User: An isoleucine on a strand, beside a helix bearing greasy side chains and lysines, marks a site on the [ribosomal protein bS18]-alanine N-acetyltransferase of Desulfobacter sp. The binder is a nanobody, numbered sequentially along its chain, as is the target.

Target sequence: MSNDNARNYAVRHHSPAKSKDIIGYICYRVFSDKMHILKVAVALEWRGKGIASWLINACLKRTVKIGVGAAFLEVRCSSISAVKLYLKLGFDIVEKRKNYYLNPKEDASVMTRTLKEES

Starting nanobody: QVQLVESGGGLVQAGDSLRLSCAASGRISNRYIMAWFRQAPGKEREFVAAIFLRGDFTYYADSVRGRFTISKDNAKNTVNLRMNSLKSEDTAIYYCAAVRSYSNIDFLDENEYRYWGQGTQVTVSS

In silico complex, binder last:
């Protein structure tokens, strides 16, 4: 099985008393010059501390270095905190995909960000 | 330049419904956010609802969520606010506002909005 550009990054908390030390993670793919963010998760006790923003920004910086010019994602329209997070990180709402999600059925907001800056 | 004109305000009884309209003149592209704000006597102006014209994303203040619906009518270049189950605390001057969206916009902040209507009075009697 060849690698199809799927990538995962995790942030860990070092705790000698616990077997689980992952605080948050991001899953994404790179296709040509585009990054598709698939999932961002932060452990409940670590939310509200900027970890999701840090993960997303770290991965955006990495993908710019390999020539990625844009990032995109889908988010449930009802996920207001996630939409506000991505707006704050420079993503724009560009499309609605009807009934994109199941269980429960829900529309997605499609959000994109241009990544390249020139000096 | 953009001009916004609100209409549809009036005096209603608690529990009634009312529909506000905001007509836009000038160039409003789908890159705009349209919003309603309101100001009750003696209070600061507060966010009510917004619609991103691109992608049709809507957002509501907690105090109106489930009772108010913001929508657009592209054919008439209008944005509407349907207000159901009105309460006395909904009494206010309602303002339509617009801004061209940009990255990192705080669309809840009234200071982000460049164009404003003159307002329409909604009075809810008990």
């Amino acid at each position: 099985m060849s690698n199809d550009n799927a990538r995962n990054y995790a942030v860990r908390h070092h705790s000698p008393a616990k077997s689980k030390d992952i605080i948050g993670y991001i899953c994404y793919r790179v296709f040509s010059d585009k990054m598709h963010i698939l999932k961002v998760a932060v452990a409940l006790e670590w939310r509200g501390k900027g970890i999701a923003s840090w993960l997303i920004n770290a991965c955006l910086k990495r993908t710019v270095k390999i020539g990625v010019g844009a990032a995109f994602l889908e988010v449930r329209c009802s996920s207001i905190s996630a939409v506000k997070l991505y707006l704050k990180l420079g993503f724009d709402i560009v499309e609605k995909r009807k009934n994109y999600y199941l269980n429960p059925k829900e529309d997605a907001s499609v959000m994109t960000r241009t990544l390249k800056e020139e000096s | 330049q953009v001009q916004l004109v609100e209409s549809g305000g009036g005096l209603v009884q608690a529990g009634d419904s009312l529909r506000l309209s905001c007509a836009a003149s000038g160039r409003i592209s789908n890159r705009y956010i349209m919003a309603w704000f309101r100001q009750a006597p003696g209070k600061e102006r507060e966010f009510v609802a917004a619609i991103f014209l691109r992608g049709d994303f809507t957002y509501y203040a907690d105090s109106v969520r489930g009772r108010f619906t913001i929508s657009k009518d592209n054919a008439k270049n209008t944005v509407n606010l349907r207000m159901n189950s009105l309460k006395s605390e909904d009494t206010a001057i309602y303002y339509c506002a617009a801004v061209r969206s940009y990255s990192n916009i705080d669309f809840l902040d009234e200071n982000e909005y460049r164009y404003w209507g003159q307002g329409t009075q909604v009075t809810v009697s008990s």

How do they meet?

Model: All structures and outcomes here are computed, not measured. That isoleucine is the target's I93, and the helix carries I80, V83, K84 and L87. In the binder's CDR2, F52 rests on L87 and I93, R54 on V94, F57 on I80, V83 and I93, and Y59 on I80. In CDR3, S103 and N104 hydrogen-bond to the target's backbone around L87 and G90, while F107 covers L87. Each step is compared with the template, the best design so far.

User: Imagine two binder replacements, R to Q at position 54 and Y to M at position 59. How does affinity compare?

Model: Predicted affinity is lower, so the template stays. The variant has no reliable pose. Giving up arginine's reach over the target's V94, or tyrosine's broad ring against I80, may be responsible.

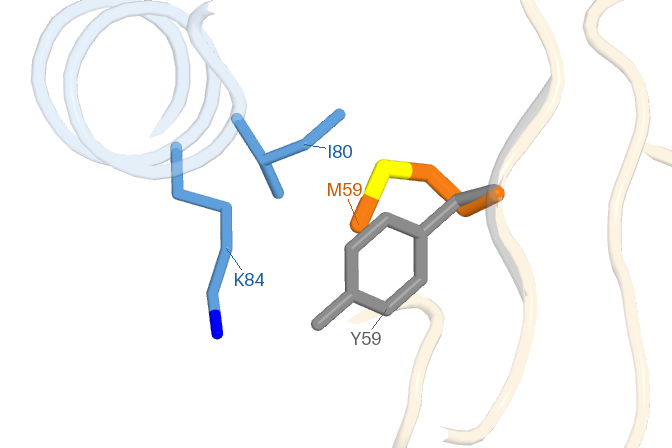
Y to M at position 59, overlaid on the template's pose near I80 and K84, with old side chains gray, new ones orange and target residues blue. Here and below, any dashes link polar atoms that lie close in one sampled model; the description keeps to bonds found in a majority of the models.

User: Is binding preserved, improved or reduced with L to D at position 108 and D to S at position 109?

Model: Improved, by prediction, and this becomes the template. In CDR3, L108 only grazes the target's K84, whereas D108 forms a salt bridge with it. That charge pairing is the likely benefit, since the binder's position 109 makes no lasting contact either way.

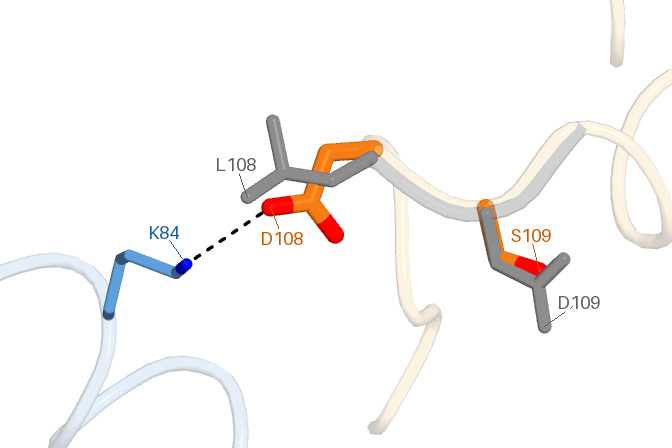
L to D at position 108 and D to S at position 109, with the target's K84.

User: Do D to Y at position 56, F to Y at position 107 and D to T at position 108 make an improvement?

Model: No, they are a large predicted step backward, with no dependable pose. Threonine cannot keep the salt bridge to the target's K84, and a hydroxyl joins the ring that lies on K84 and L87. The binder also loses an acid near the target's K96.

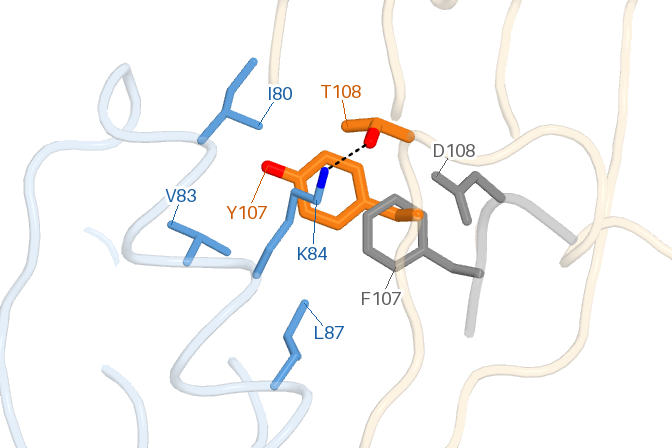
F to Y at position 107 and D to T at position 108, with the target's I80, V83, K84 and L87.

User: Picture R to K at position 54, Y to H at position 59, Y to H at position 102 and S to M at position 103. Where does affinity land?

Model: Far lower in the prediction, and the binder's placement is uncertain. Lysine keeps the charge but lacks arginine's flat tip beside the target's V94, histidine offers I80 less greasy surface, and methionine may crowd G90 and D92.

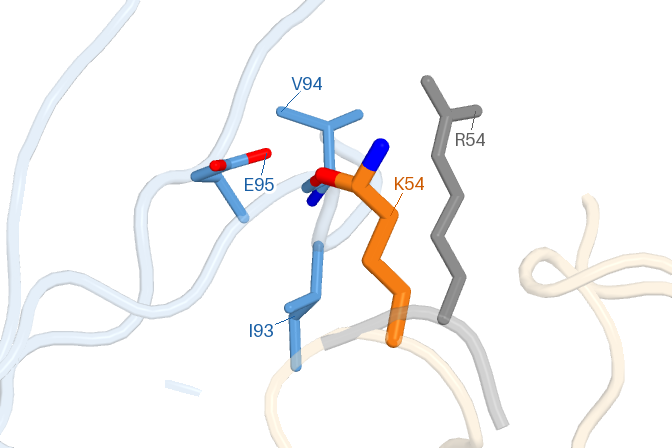
R to K at position 54, with the target's I93, V94 and E95.

User: What happens to binding with G to A at position 55 and S to G at position 103?

Model: It is predicted to be reduced. The binder's G55 brushes the target's I93, E95 and K96, and S103 brushes G90 and D92. Those faint contacts, with no trustworthy new pose, don't explain the drop.

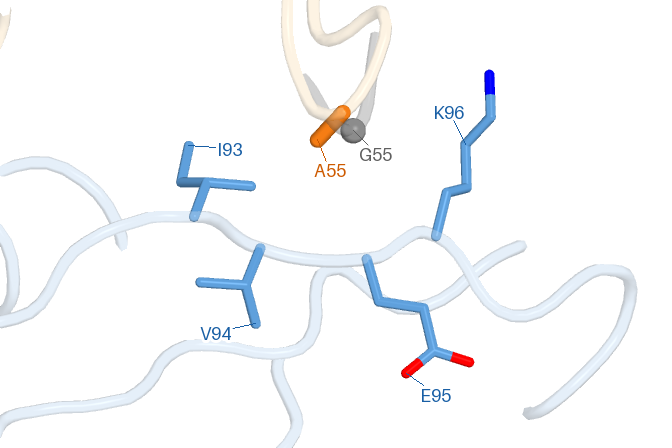
G to A at position 55, with the target's I93, V94, E95 and K96.

User: Is the template bettered by M to V at position 34, Y to I at position 59, Y to R at position 102 and S to G at position 103?

Model: Yes, this is a predicted improvement, and all four carry forward. I59 takes over tyrosine's packing on the target's I80 and K84, while V34 in CDR1 makes no steady contact. R102 comes just within reach of the target's acidic D92, and G103 lightly meets L87 and G90 through D92.

Elsewhere, the binder's R54 gains a hydrogen bond to the V94 backbone, D56 a salt bridge with K96, and S101 a hydrogen bond to D92, though D108 loses K84. The loops may sit better along the strand, but no single replacement can take the credit.

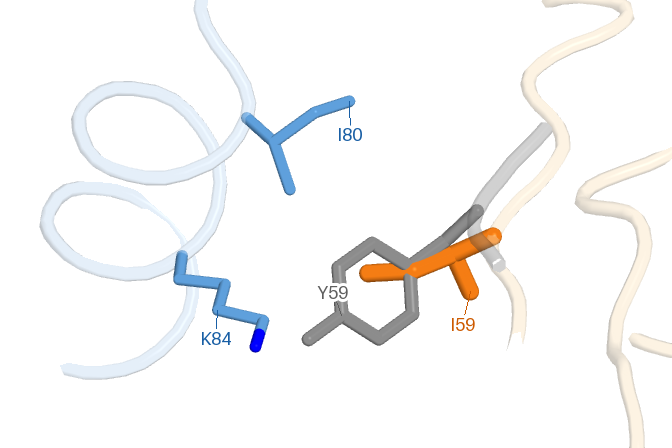
Y to I at position 59, with the target's I80 and K84.

User: Suppose we take R to Q at position 54, F to Y at position 57 and R to I at position 102. How does affinity compare?

Model: Computed affinity is lower. Q54 still lies on the target's V94 but loses the backbone hydrogen bond. Y57 bonds to the C77 backbone while leaving I80, and I102 makes no steady contact. The binder's D108 regains K84 as I59 leaves it, and S101 releases D92. The losses apparently outweigh the gains.

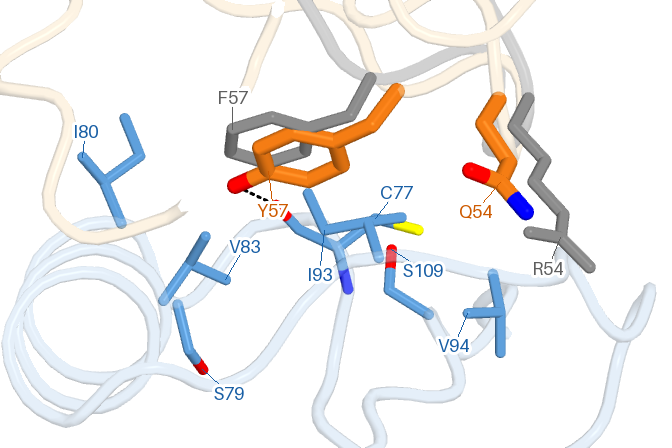
F to Y at position 57 and R to Q at position 54, with target residues including C77, I80, V83, I93 and V94.

User: Does binding hold, rise or fall with G to A at position 55 and R to D at position 114?

Model: It is predicted to fall. The new methyl of A55 rests on the target's E95, and K84 again trades the binder's I59 for D108. Position 114 in CDR3 has no stable contact before or after, so the contacts leave this result unexplained.

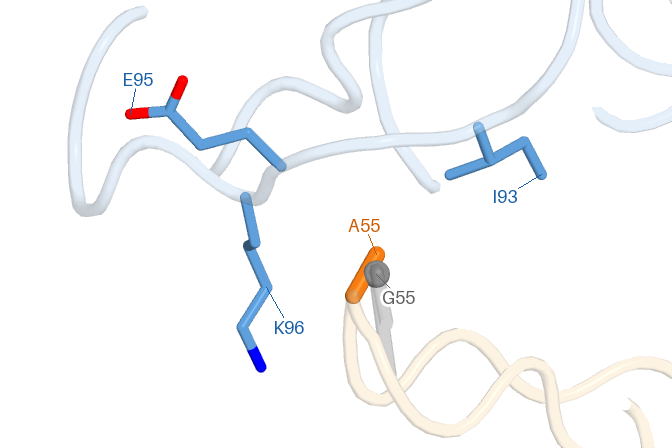
G to A at position 55, with the target's I93, E95 and K96.

User: Would F to Q at position 52, R to A at position 54, G to Y at position 55 and G to S at position 103 be an advance?

Model: No, they are a major predicted setback, without a convincing pose. Polar glutamine probably suits the target's L87 and I93 poorly, alanine removes the long side chain along V94, and tyrosine may be too bulky beside the strand.

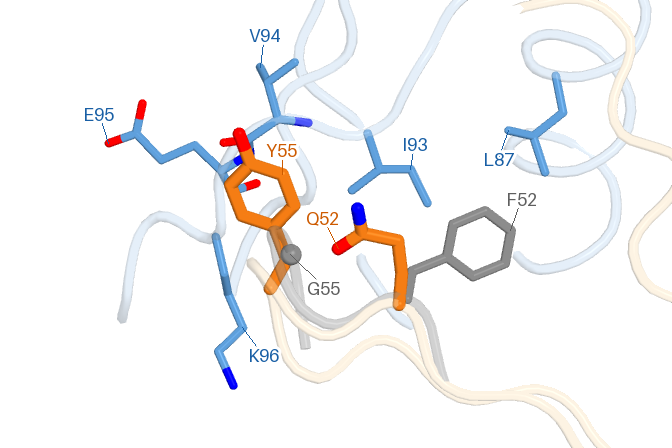
G to Y at position 55 and F to Q at position 52, overlaid on the template's pose near the target's L87 and I93 through K96.

User: Consider R to L at position 54, D to L at position 56 and R to F at position 102. What becomes of affinity?

Model: Modelled affinity is much lower, and no clear pose emerges. Three charged side chains turn greasy opposite the target's V94 backbone, K96 and D92, a stretch that seems to prefer polar partners.

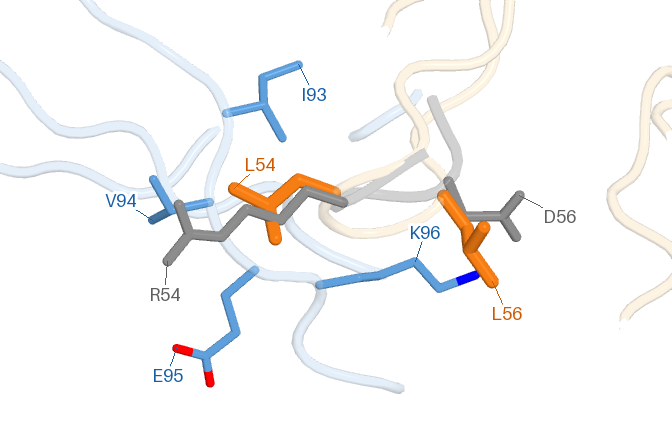
R to L at position 54 and D to L at position 56, with the target's I93 through K96.

User: How does binding respond to T to I at position 58, I to V at position 59 and S to D at position 101?

Model: It is sharply reduced in the prediction, with the pose unresolved. The binder's T58 scarcely meets the target's I80, and valine shortens the neighbor that packs there. Aspartate replaces the serine bonded to the target's D92, plausibly setting two negative charges against each other.

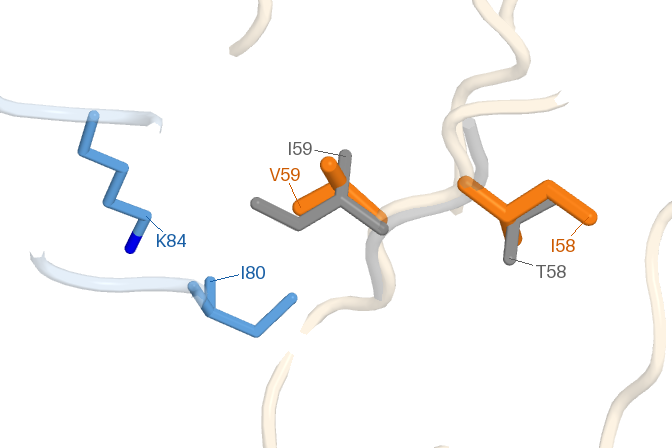
I to V at position 59 and T to I at position 58, overlaid on the template's pose near the target's I80 and K84.

User: Are R to N at position 54 and N to D at position 104 an improvement?

Model: No, predicted binding is far worse, and the docking is uncertain. Asparagine may be too short to hold the target's V94 as arginine does. The binder's N104 bonds to L87 through its backbone, which aspartate shares, but a negative charge may fit badly near that helix's carbonyl-rich end.

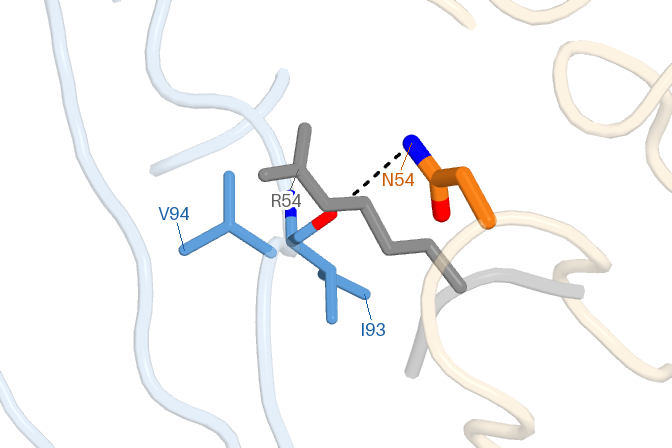
R to N at position 54, with the target's I93 and V94.

User: Imagine F to V at position 52, G to A at position 55 and F to L at position 107. How does affinity compare?

Model: Predicted affinity is much higher, making this the template. V52 keeps the target's I93 but leaves L87, while L107 keeps L87 but leaves K84. A55 rests on E95, and K84 swaps the binder's I59 for a salt bridge with D108.

That swap and the A55 contact also appear in a weaker variant, so they alone don't explain the gain. Perhaps replacing two rings with smaller greasy side chains lets the loops settle more comfortably.

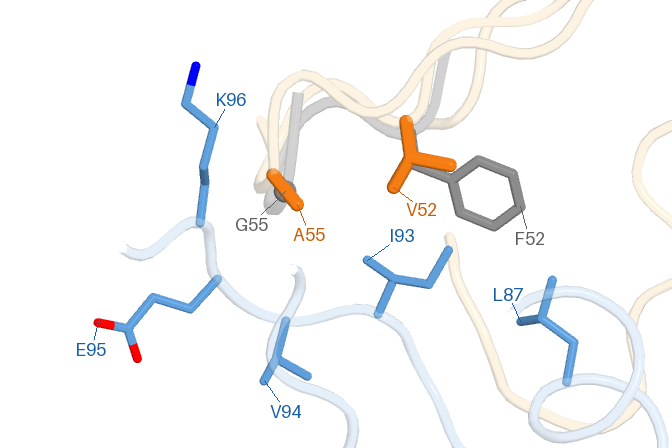
G to A at position 55 and F to V at position 52, with the target's L87 and I93 through K96.

User: Is binding preserved, improved or reduced with R to D at position 54, G to A at position 103 and N to T at position 104?

Model: Greatly reduced, by prediction, with no credible pose. The binder's charge reverses beside the target's V94 and acidic E95. An added methyl and a branched threonine may also distort CDR3 where it bonds to L87.

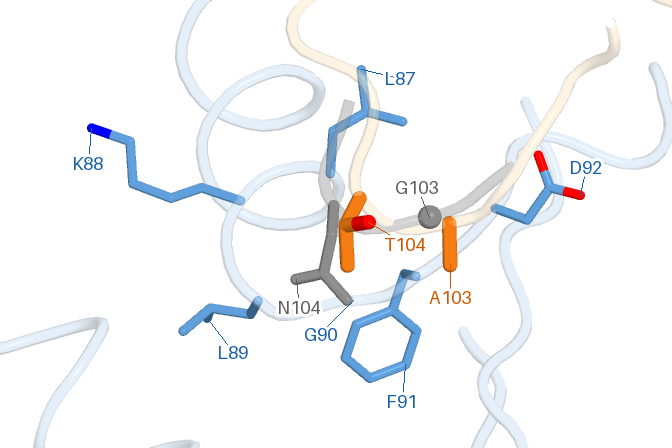
N to T at position 104 and G to A at position 103, overlaid on the template's pose near the target's L87 through D92.

User: Do V to A at position 52, F to Y at position 57 and R to E at position 102 improve on the template?

Model: No, they are a large predicted step backward, and the pose is in doubt. Alanine may fall short of the target's I93, tyrosine brings a hydroxyl to a greasy patch, and glutamate could repel D92.

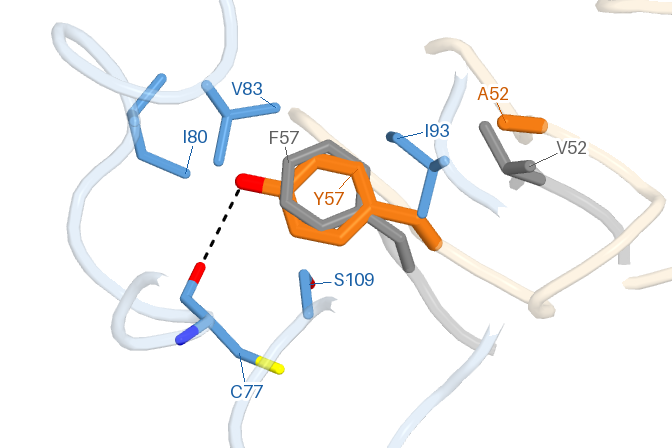
F to Y at position 57 and V to A at position 52, with the target's C77, I80, V83, I93 and S109.

User: Take F to V at position 57 and L to F at position 107. Where does affinity go?

Model: Far lower in the model, with no reliable placement. Valine probably cannot span the target's I80, V83 and I93 as the ring does. The binder's position 107 also regains its bulk over L87, so the two effects can't be separated.

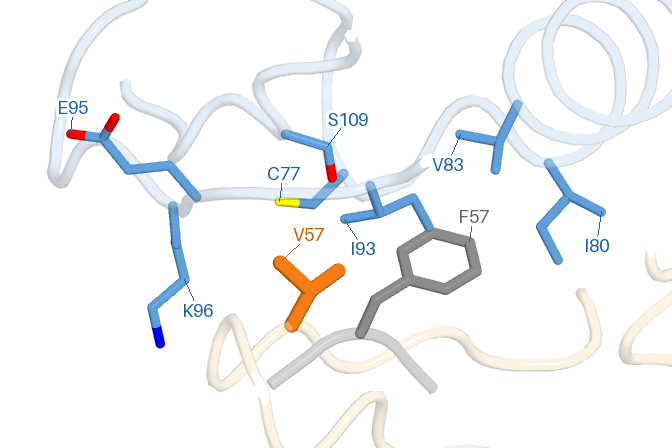
F to V at position 57, with target residues including I80, V83 and I93.

User: How does binding fare with F to L at position 57, I to R at position 59, S to I at position 101 and N to R at position 104?

Model: It is predicted to be heavily reduced, without a settled pose. The binder loses its central ring and the hydroxyl bonded to the target's D92. The arginines replace contacts with I80 and L87 and may clash in charge with the helix's lysines.

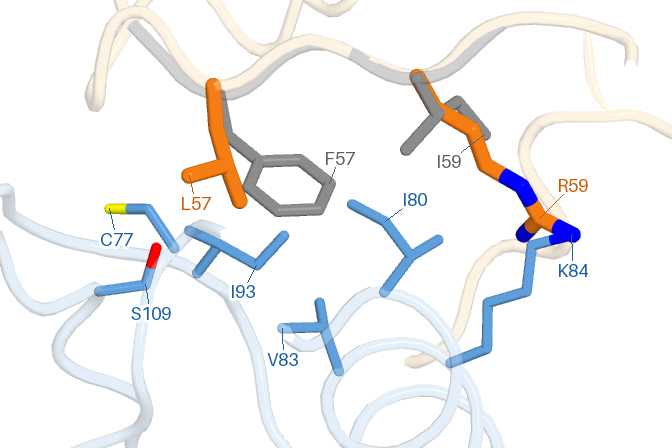
F to L at position 57 and I to R at position 59, overlaid on the template's pose near target residues including I80, V83, K84 and I93.

User: Which design comes out best, and what does this target want?

Model: The best carries V34, V52, A55, I59, R102, G103, L107, D108 and S109. It is predicted to bind far better than the start, with moderate confidence in its interface.

Its sequence: QVQLVESGGGLVQAGDSLRLSCAASGRISNRYIVAWFRQAPGKEREFVAAIVLRADFTIYADSVRGRFTISKDNAKNTVNLRMNSLKSEDTAIYYCAAVRSRGNIDLDSENEYRYWGQGTQVTVSS

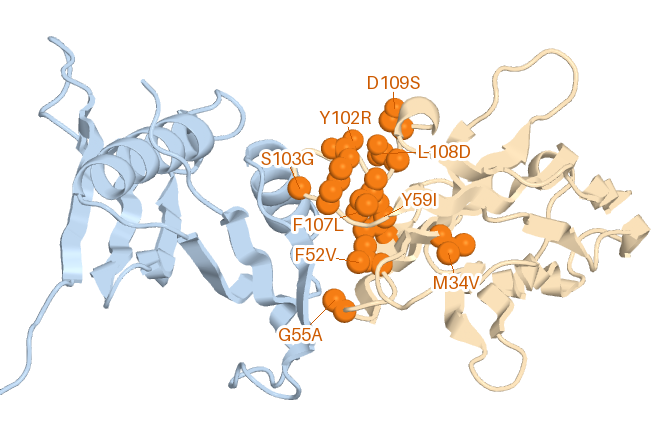
The whole final complex, with the target pale blue, the binder pale orange and side chains that differ from the start as orange spheres.

The predictions favor a greasy center, with the binder's F57 spanning the target's I80, V83 and I93, and medium-sized V52, I59 and L107 on I93, I80 and L87. Around it they favor matched polar partners: the binder's R54 on the V94 backbone, D56 with K96, S101 with D92 and D108 with K84. Small residues at binder positions 55 and 103 appear to suit, as does N104 with its backbone bond to L87.

They disfavor acids facing the target's D92, greasy replacements for the polar partners, and changes to the binder's R54, F57 or N104. Because replacements always come in groups, these preferences remain inferences.